Side-chain swaps in a nanobody against a calponin-homology domain

The target was a calponin-homology (CH) domain-containing protein from Tetrapoda.

Target sequence: MRTSRAPSDEKTAQLRKDIESHLNVTLQDSLCESLANGVILCQLLNHLRPRSIPFIHVPSPAVPKLNPVKCRKNVDSFLEACQRLGVPEEDLCSPHDILDCDGLGRLHNTVQSLLLRRTMSPKP

Starting nanobody, numbered sequentially along the chain: EVQLAESGGGLVEPGGSLRLSCAASGRTSGIDVMGWGRQAPGKQRELVATITSGGSTKYVDSVKGRFTISRDNAKNTVYLQMNSLKPEDTAVYYCNAGVPEDPDGLLLSWGQGTQVTVSS

Folding the sequences together gives this model.
């Protein structure tokens, strides 16, 4: 029996709530547009465990949009940091789940696993 | 890794002034650009001002003429003098340090932030 995907809106709604509450931000109506460049996800990681991602690619004041190569680098840094903090491979989304907006439900699972590990993991 | 320690935030009336400072320590070799970003309540973080080791500065338009960034390269310390403060300047201000990667991008480390509140 194939599982229903009808509650995927619930996963993305919870993902938004978790990020907004931890970072004290209001994300855009499109969660994908807020998250696809990886900056907010890296900020979430560093909020939960300081200095886990030492450097983040950001747009300069002159150009507000980050190029796709830098977006991928941020997303890779986020996922690698999730692994270092103990998120198991079965809970990790792919970079494309974030960059292409096709897997925000899987990203939710990654973030939920990260939040659980934050409370269970010893200090590094 | 580099560590950034901000100070100088506080509560100030509109029209008032504050001076922020931030010292970088740890692995500081290779840092060229230092600067400040801010996050107002409910908004995403924005860059406010940057300064290179050679003294070249850039500012977001909303603070030009009111804020001045400076640095002391010997102390690895960056300063933000904020004058003529407005309620819309209320934010957590984050120190940053890193490198330019192309004409239009930055690779930055960020501090933990200091609160600035401008309220009558």
């Amino acid at each position: 029996m194939r599982t229903s995907r009808a509650p995927s809106d619930e996963k993305t709604a919870q993902l938004r709530k978790d990020i907004e509450s931890h970072l004290n931000v209001t994300l855009q109506d499109s969660l994908c547009e807020s998250l696809a460049n990886g900056v907010i996800l890296c900020q979430l990681l560093n909020h939960l465990r300081p200095r886990s991602i030492p450097f983040i690619h950001v747009p300069s004041p002159a150009v507000p949009k980050l190029n796709p190569v830098k977006c991928r680098k941020n997303v890779d840094s986020f996922l690698e940091a999730c692994q270092r903090l103990g998120v198991p491979e079965e809970d990790l989304c792919s970079p494309h789940d974030i960059l292409d907006c096709d897997g925000l439900g899987r990203l939710h699972n990654t973030v939920q696993s990260l939040l659980l590990r934050r409370t269970m993991s010893p200090k590094p | 890794e580099v560590q950034l320690a901000e100070s100088g935030g506080g509560l100030v009336e509109p029209g008032g002034s504050l001076r922020l400072s931030c010292a970088a320590s740890g692995r500081t070799s290779g840092i060229d650009v230092m600067g400040w970003g801010r996050q107002a309540p409910g908004k995403q973080r924005e860059l406010v001002a940057t300064i290179t080791s050679g003294g070249s500065t850039k500012y977001v338009d909303s603070v030009k003429g009111r804020f001045t960034i400076s640095r002391d390269n010997a102390k690895n310390t960056v300063y933000l003098q904020m004058n003529s403060l407005k309620p819309e300047d209320t934010a957590v201000y984050y120190c940053n340090a890193g490198v330019p990667e192309d004409p239009d991008g930055l690779l930055l480390s960020w501090g933990q932030g200091t609160q600035v509140t401008v309220s009558s």

Nothing was measured experimentally; all structures and binding effects are computed predictions.

With the first candidate, S56T/V99F/G105D, predicted affinity fell sharply from that of its parent, the starting nanobody. Binder S56 in CDR2 and V99 in CDR3 had made no lasting contact, while G105 in CDR3 grazed target V58 and S60. The variant could not be placed reliably on the target. Losing a small, flexible glycine may have disturbed the loop, but the three effects could not be separated.

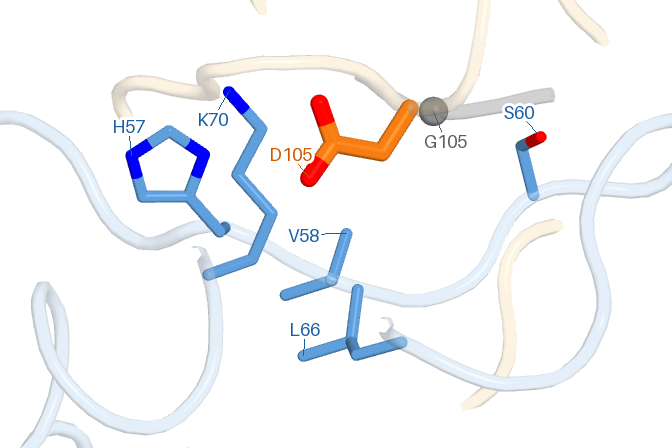
G105D near target H57, V58 and S60, with the old side chain gray, the new one orange and target residues blue. Throughout, dashed lines are the polar contacts of just the one model drawn; the discussion ignores those that don't recur across predictions.

The L107N variant's computed affinity was far lower than the parent's. The CDR3 leucine had rested against F55, I56 and H57, where a target loop runs into a strand. Asparagine is similar in size but polar, so it probably could not replace that hydrophobic packing, and no dependable binding arrangement emerged.

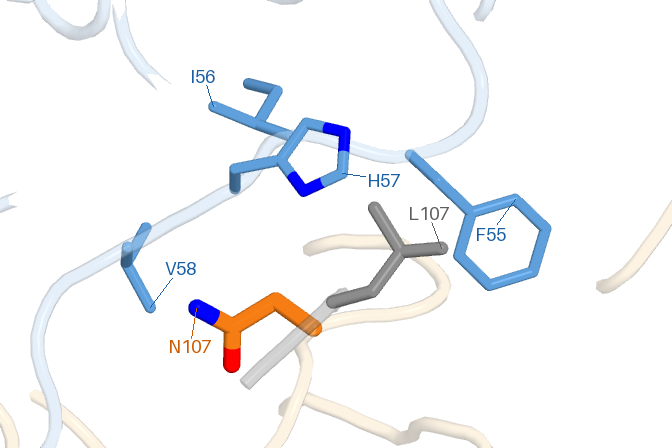
L107N overlaid on the parent's pose, beside target F55, I56, H57 and V58.

Judged against the parent, L106I conferred greatly diminished predicted binding. Binder L106 had formed a main-chain hydrogen bond with target V58 and lain against V58 and S60. Isoleucine is just as hydrophobic but branches closer to the backbone. The complex became uncertain, which suggests that shape mattered here.

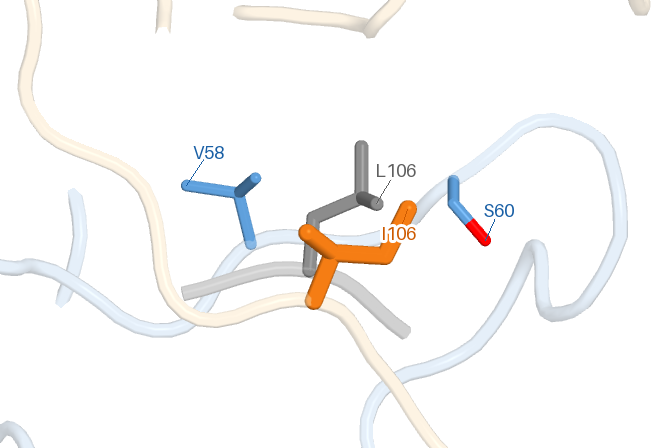
L106I with target V58 and S60.

Predicted binding with S109T improved, and this candidate became the parent. Like serine, the threonine hydrogen-bonded to the backbone of target P54 and leaned on F55. Its extra methyl group may have fitted the aromatic ring better or steadied the extended end of CDR3, though the unchanged contacts did not explain the gain.

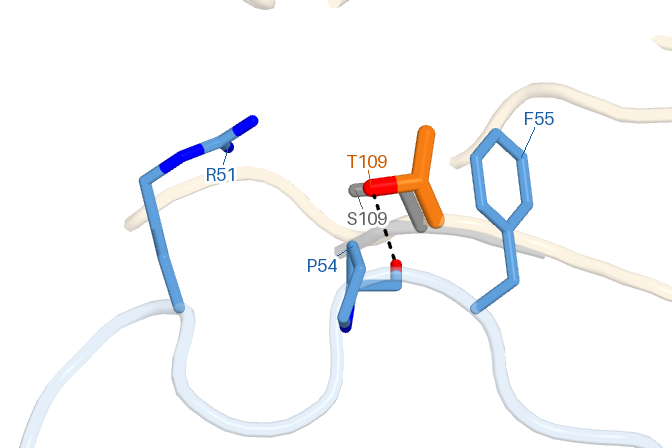
S109T with target R51, P54 and F55.

Set against this new parent, G105R proved far inferior in modelled binding. The glycine had only brushed target V58 and S60, yet with arginine there was no trustworthy placement. Together with the earlier candidate containing G105D, this suggested that the loop needed glycine's compactness or backbone freedom.

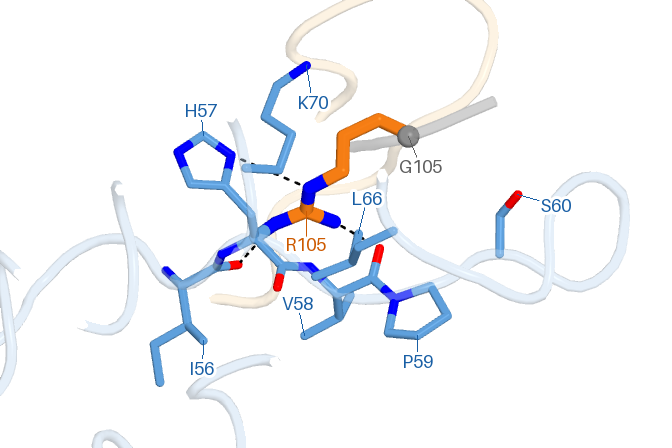
G105R beside the target stretch from I56 to S60, with L66 and K70.

After D104R/L107V/T109F, the nanobody was predicted to bind much more loosely. Binder D104 had skimmed the target loop around S60 and V63, L107 had covered target F55 through H57, and T109 had bonded to the backbone of target P54. Reversing a charge, shortening the leucine or losing the hydroxyl could each have hurt, and the complex was too uncertain to say which did.

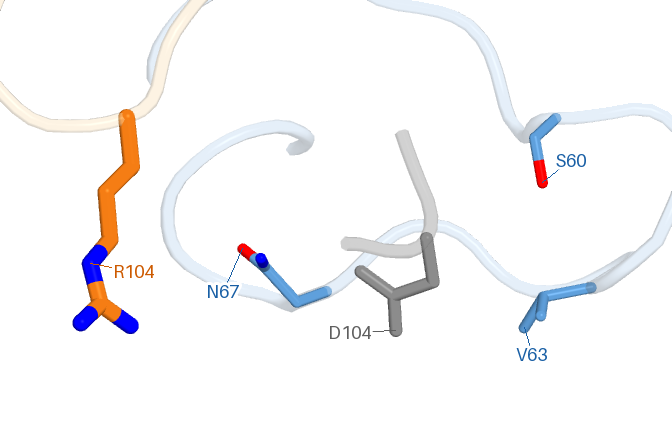
D104R overlaid on the parent's pose, near target S60, V63 and N67.

With D102Q/L106H, affinity was expected to drop steeply. Binder D102 had been in slight contact with target K70, while L106 bonded to and nestled against target V58. No convincing docking remained. A more polar ring beside that valine may have been unfavorable, although the simultaneous loss of a negative charge could have contributed.

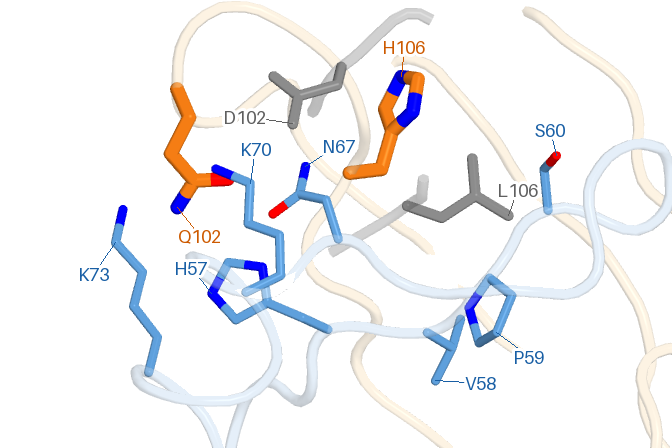
D102Q/L106H overlaid on the parent's pose, near target V58, S60, N67 and K70.

The L108W variant's predicted affinity came out far below the parent's. Binder L108 had paired its backbone with that of target I56 and set its side chain against V58. The variant found no reliable fit, perhaps because tryptophan was too bulky to let the two backbones meet.

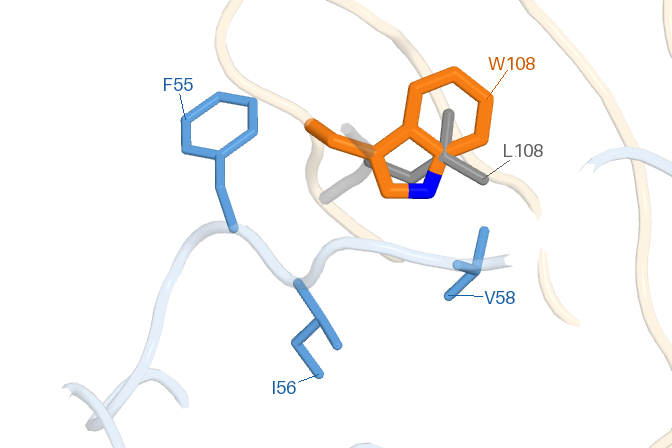
L108W overlaid on the parent's pose, beside target F55, I56 and V58.

Relative to the parent, T50I/L108F/T109I conferred much weaker computed binding. Binder T50 in CDR2 had no consistent partner, whereas L108 and T109 held the target backbone at I56 and P54. Phenylalanine again put a ring at 108, and isoleucine removed the hydroxyl at 109. Either might explain why the complex became uncertain, but neither was tried alone.

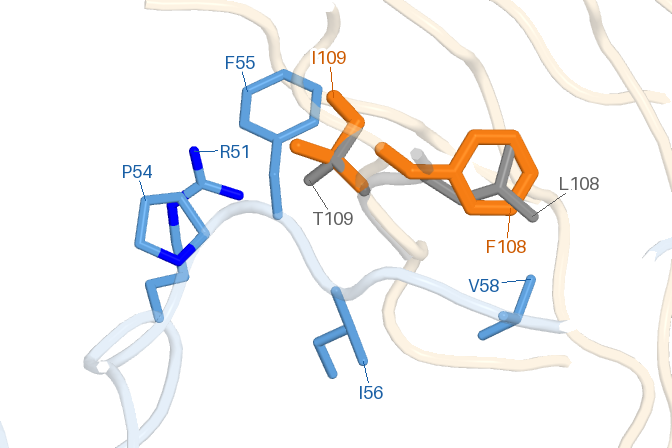
L108F/T109I overlaid on the parent's pose, near target P54, F55, I56 and V58.

Modelled binding with I31L/E101D improved, and both swaps joined S109T in the parent. In CDR1, L31 reached target F55, where isoleucine had made no stable contact. In CDR3, D101 kept glutamate's salt bridge to target K70 and its packing against H57 and K70, while gaining hydrogen bonds to both. The shorter acid may have sat more snugly between them, but either swap could have supplied the benefit.

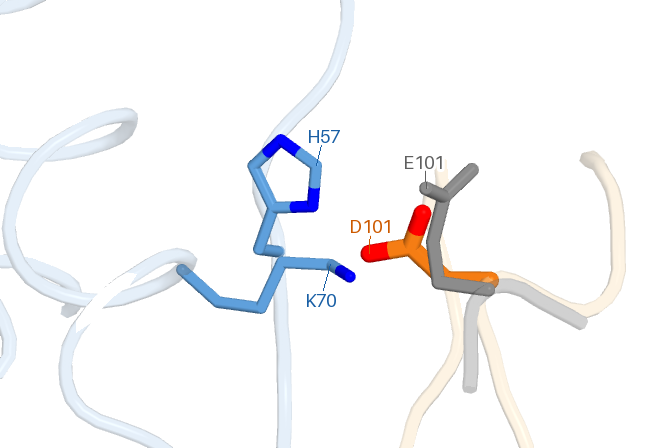
E101D with target H57 and K70.

Compared with that parent, D102N/G105L/L108A was far inferior in predicted binding. Binder D102 had by then formed a hydrogen bond to target N67 and a salt bridge to K70, and asparagine cannot make a salt bridge. Leucine also added bulk at the glycine, and alanine removed most of the side chain that met target V58. With no credible complex, the cause remained unresolved.

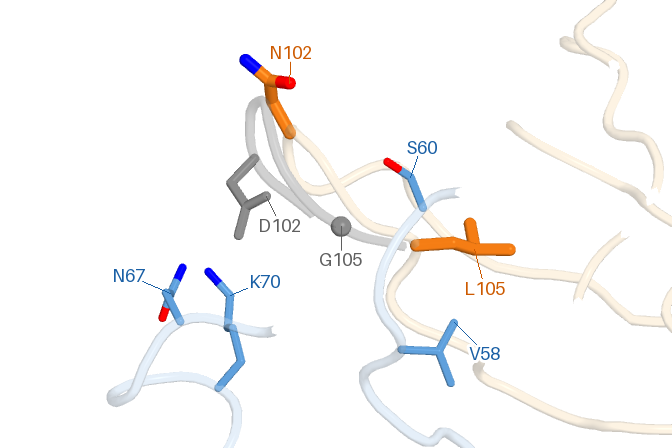
D102N/G105L overlaid on the parent's pose, near target V58, S60, N67 and K70.

After D101H/L106R, the nanobody was expected to bind far less tightly. Histidine removed the acid that had engaged target H57 and K70, while arginine brought a long, charged side chain to the position paired with target V58. Both were plausible chemical mismatches, and the variant's placement was unreliable.

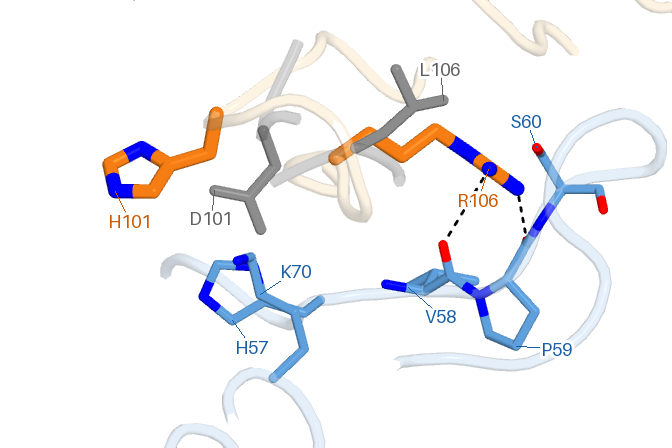
D101H/L106R with target H57, V58, S60 and K70.

With D101E/L106V/T109S, predicted affinity decreased greatly. Two swaps restored starting residues, which had been able to engage target K70 and P54, yet this variant had no clear way to sit on the target. Suspicion therefore fell on valine, which branches near the backbone like the isoleucine tried at 106, although the reversions may have added to the loss.

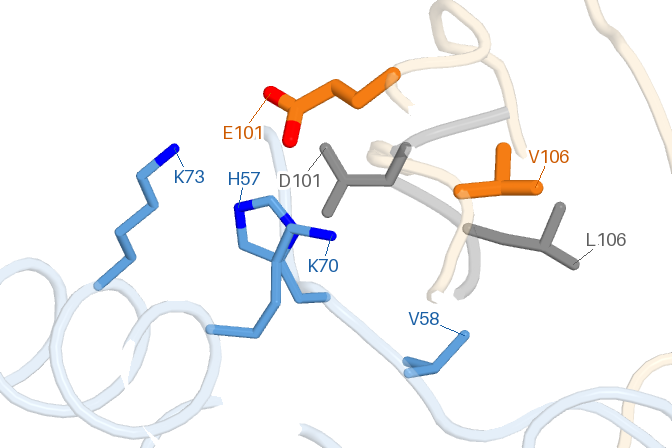
D101E/L106V with target H57, V58, K70 and K73.

The D104W variant's computed affinity was lower than the parent's. Aspartate had rested against target V63, whereas tryptophan made only glancing contact with P59, S60, V63, K65 and N67. The large ring apparently found nowhere to settle along this target loop.

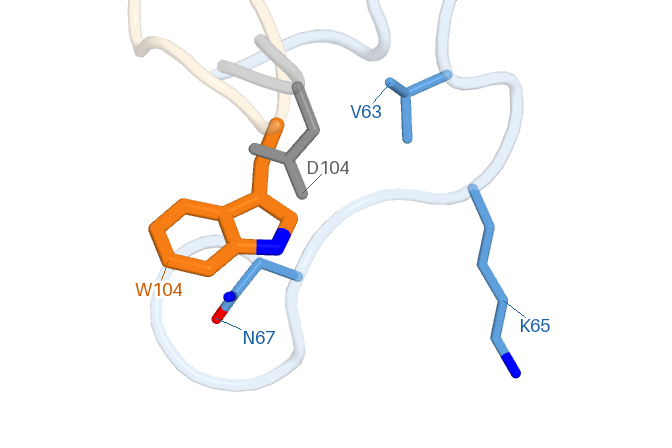
D104W with target V63, K65 and N67.

Judged against the parent, K58D/D102I/L106F conferred improved predicted binding, and all three swaps were carried forward. Binder F106 kept the main-chain bond to target V58 and added packing against S60, which the parent's leucine lacked. Binder I102 gave up the bonds to target N67 and K70 and merely grazed the lysine, so an acid at 102 was dispensable in this combination. Binder position 58 in CDR2 had no persistent contact before or after. The flat, nonpolar ring at 106 was a plausible source of the gain, but no candidate isolated it.

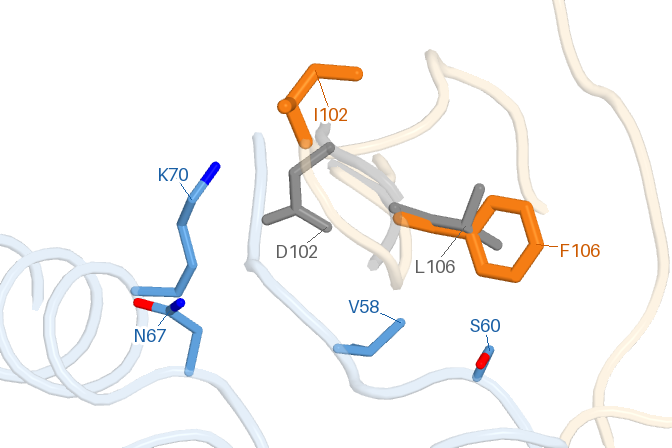
D102I/L106F with target V58, S60, N67 and K70.

Predicted binding with D101R/G105W/L107I worsened severely. Arginine placed a positive charge where aspartate had paired with target K70, tryptophan replaced the glycine beside target V58 through S60, and isoleucine reshaped the side chain covering target F55 through H57. Charge repulsion, crowding or poorer packing could each explain why no dependable complex formed.

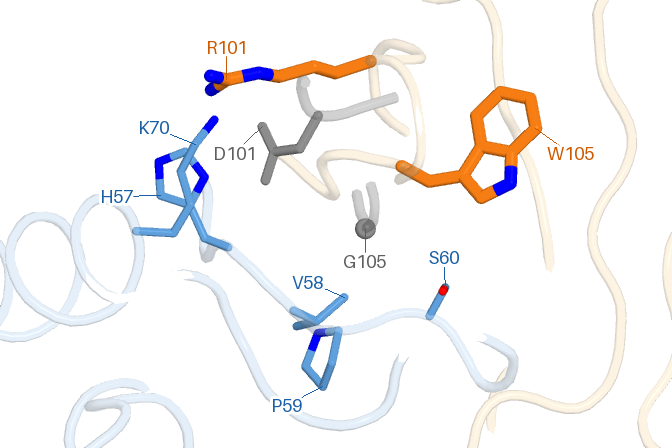
D101R/G105W overlaid on the parent's pose, near target H57, V58, S60 and K70.

The best design overall carried I31L/K58D/E101D/D102I/L106F/S109T. Its interface was modelled with confidence, and its predicted binding was far better than the starting nanobody's.

Final sequence: EVQLAESGGGLVEPGGSLRLSCAASGRTSGLDVMGWGRQAPGKQRELVATITSGGSTDYVDSVKGRFTISRDNAKNTVYLQMNSLKPEDTAVYYCNAGVPDIPDGFLLTWGQGTQVTVSS

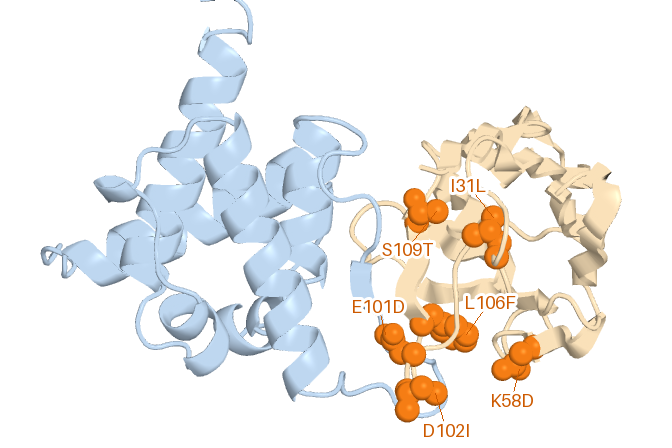
The final complex, with the target pale blue, the binder pale orange and side chains that differ from the start as orange spheres.

The predictions favored a CDR3 running along target P54 through S60, with binder residues 106 and 108 hydrogen-bonded, backbone to backbone, to target V58 and I56. They favored phenylalanine or leucine at 106, leucine at 107 and 108, and threonine at 109 to bond to target P54 and lie against F55. An acid at binder 101, aspartate in the best design, complemented target H57 and K70, while aspartate at 104 met target V63 and 102 could be nonpolar. The unedited framework supplied further contacts: binder Q39 and G42 bonded to target L23, N24 and T26, and binder Q44 and L47 lay against target I40 and P61, respectively.

The predictions disfavored replacing binder G105, branching close to the backbone at 106, a polar side chain at 107, and tryptophan at 104 or 108. On the weaker evidence of combined swaps, they also argued against polar or positive residues at 106 and against losing the acid at 101 or the hydroxyl at 109.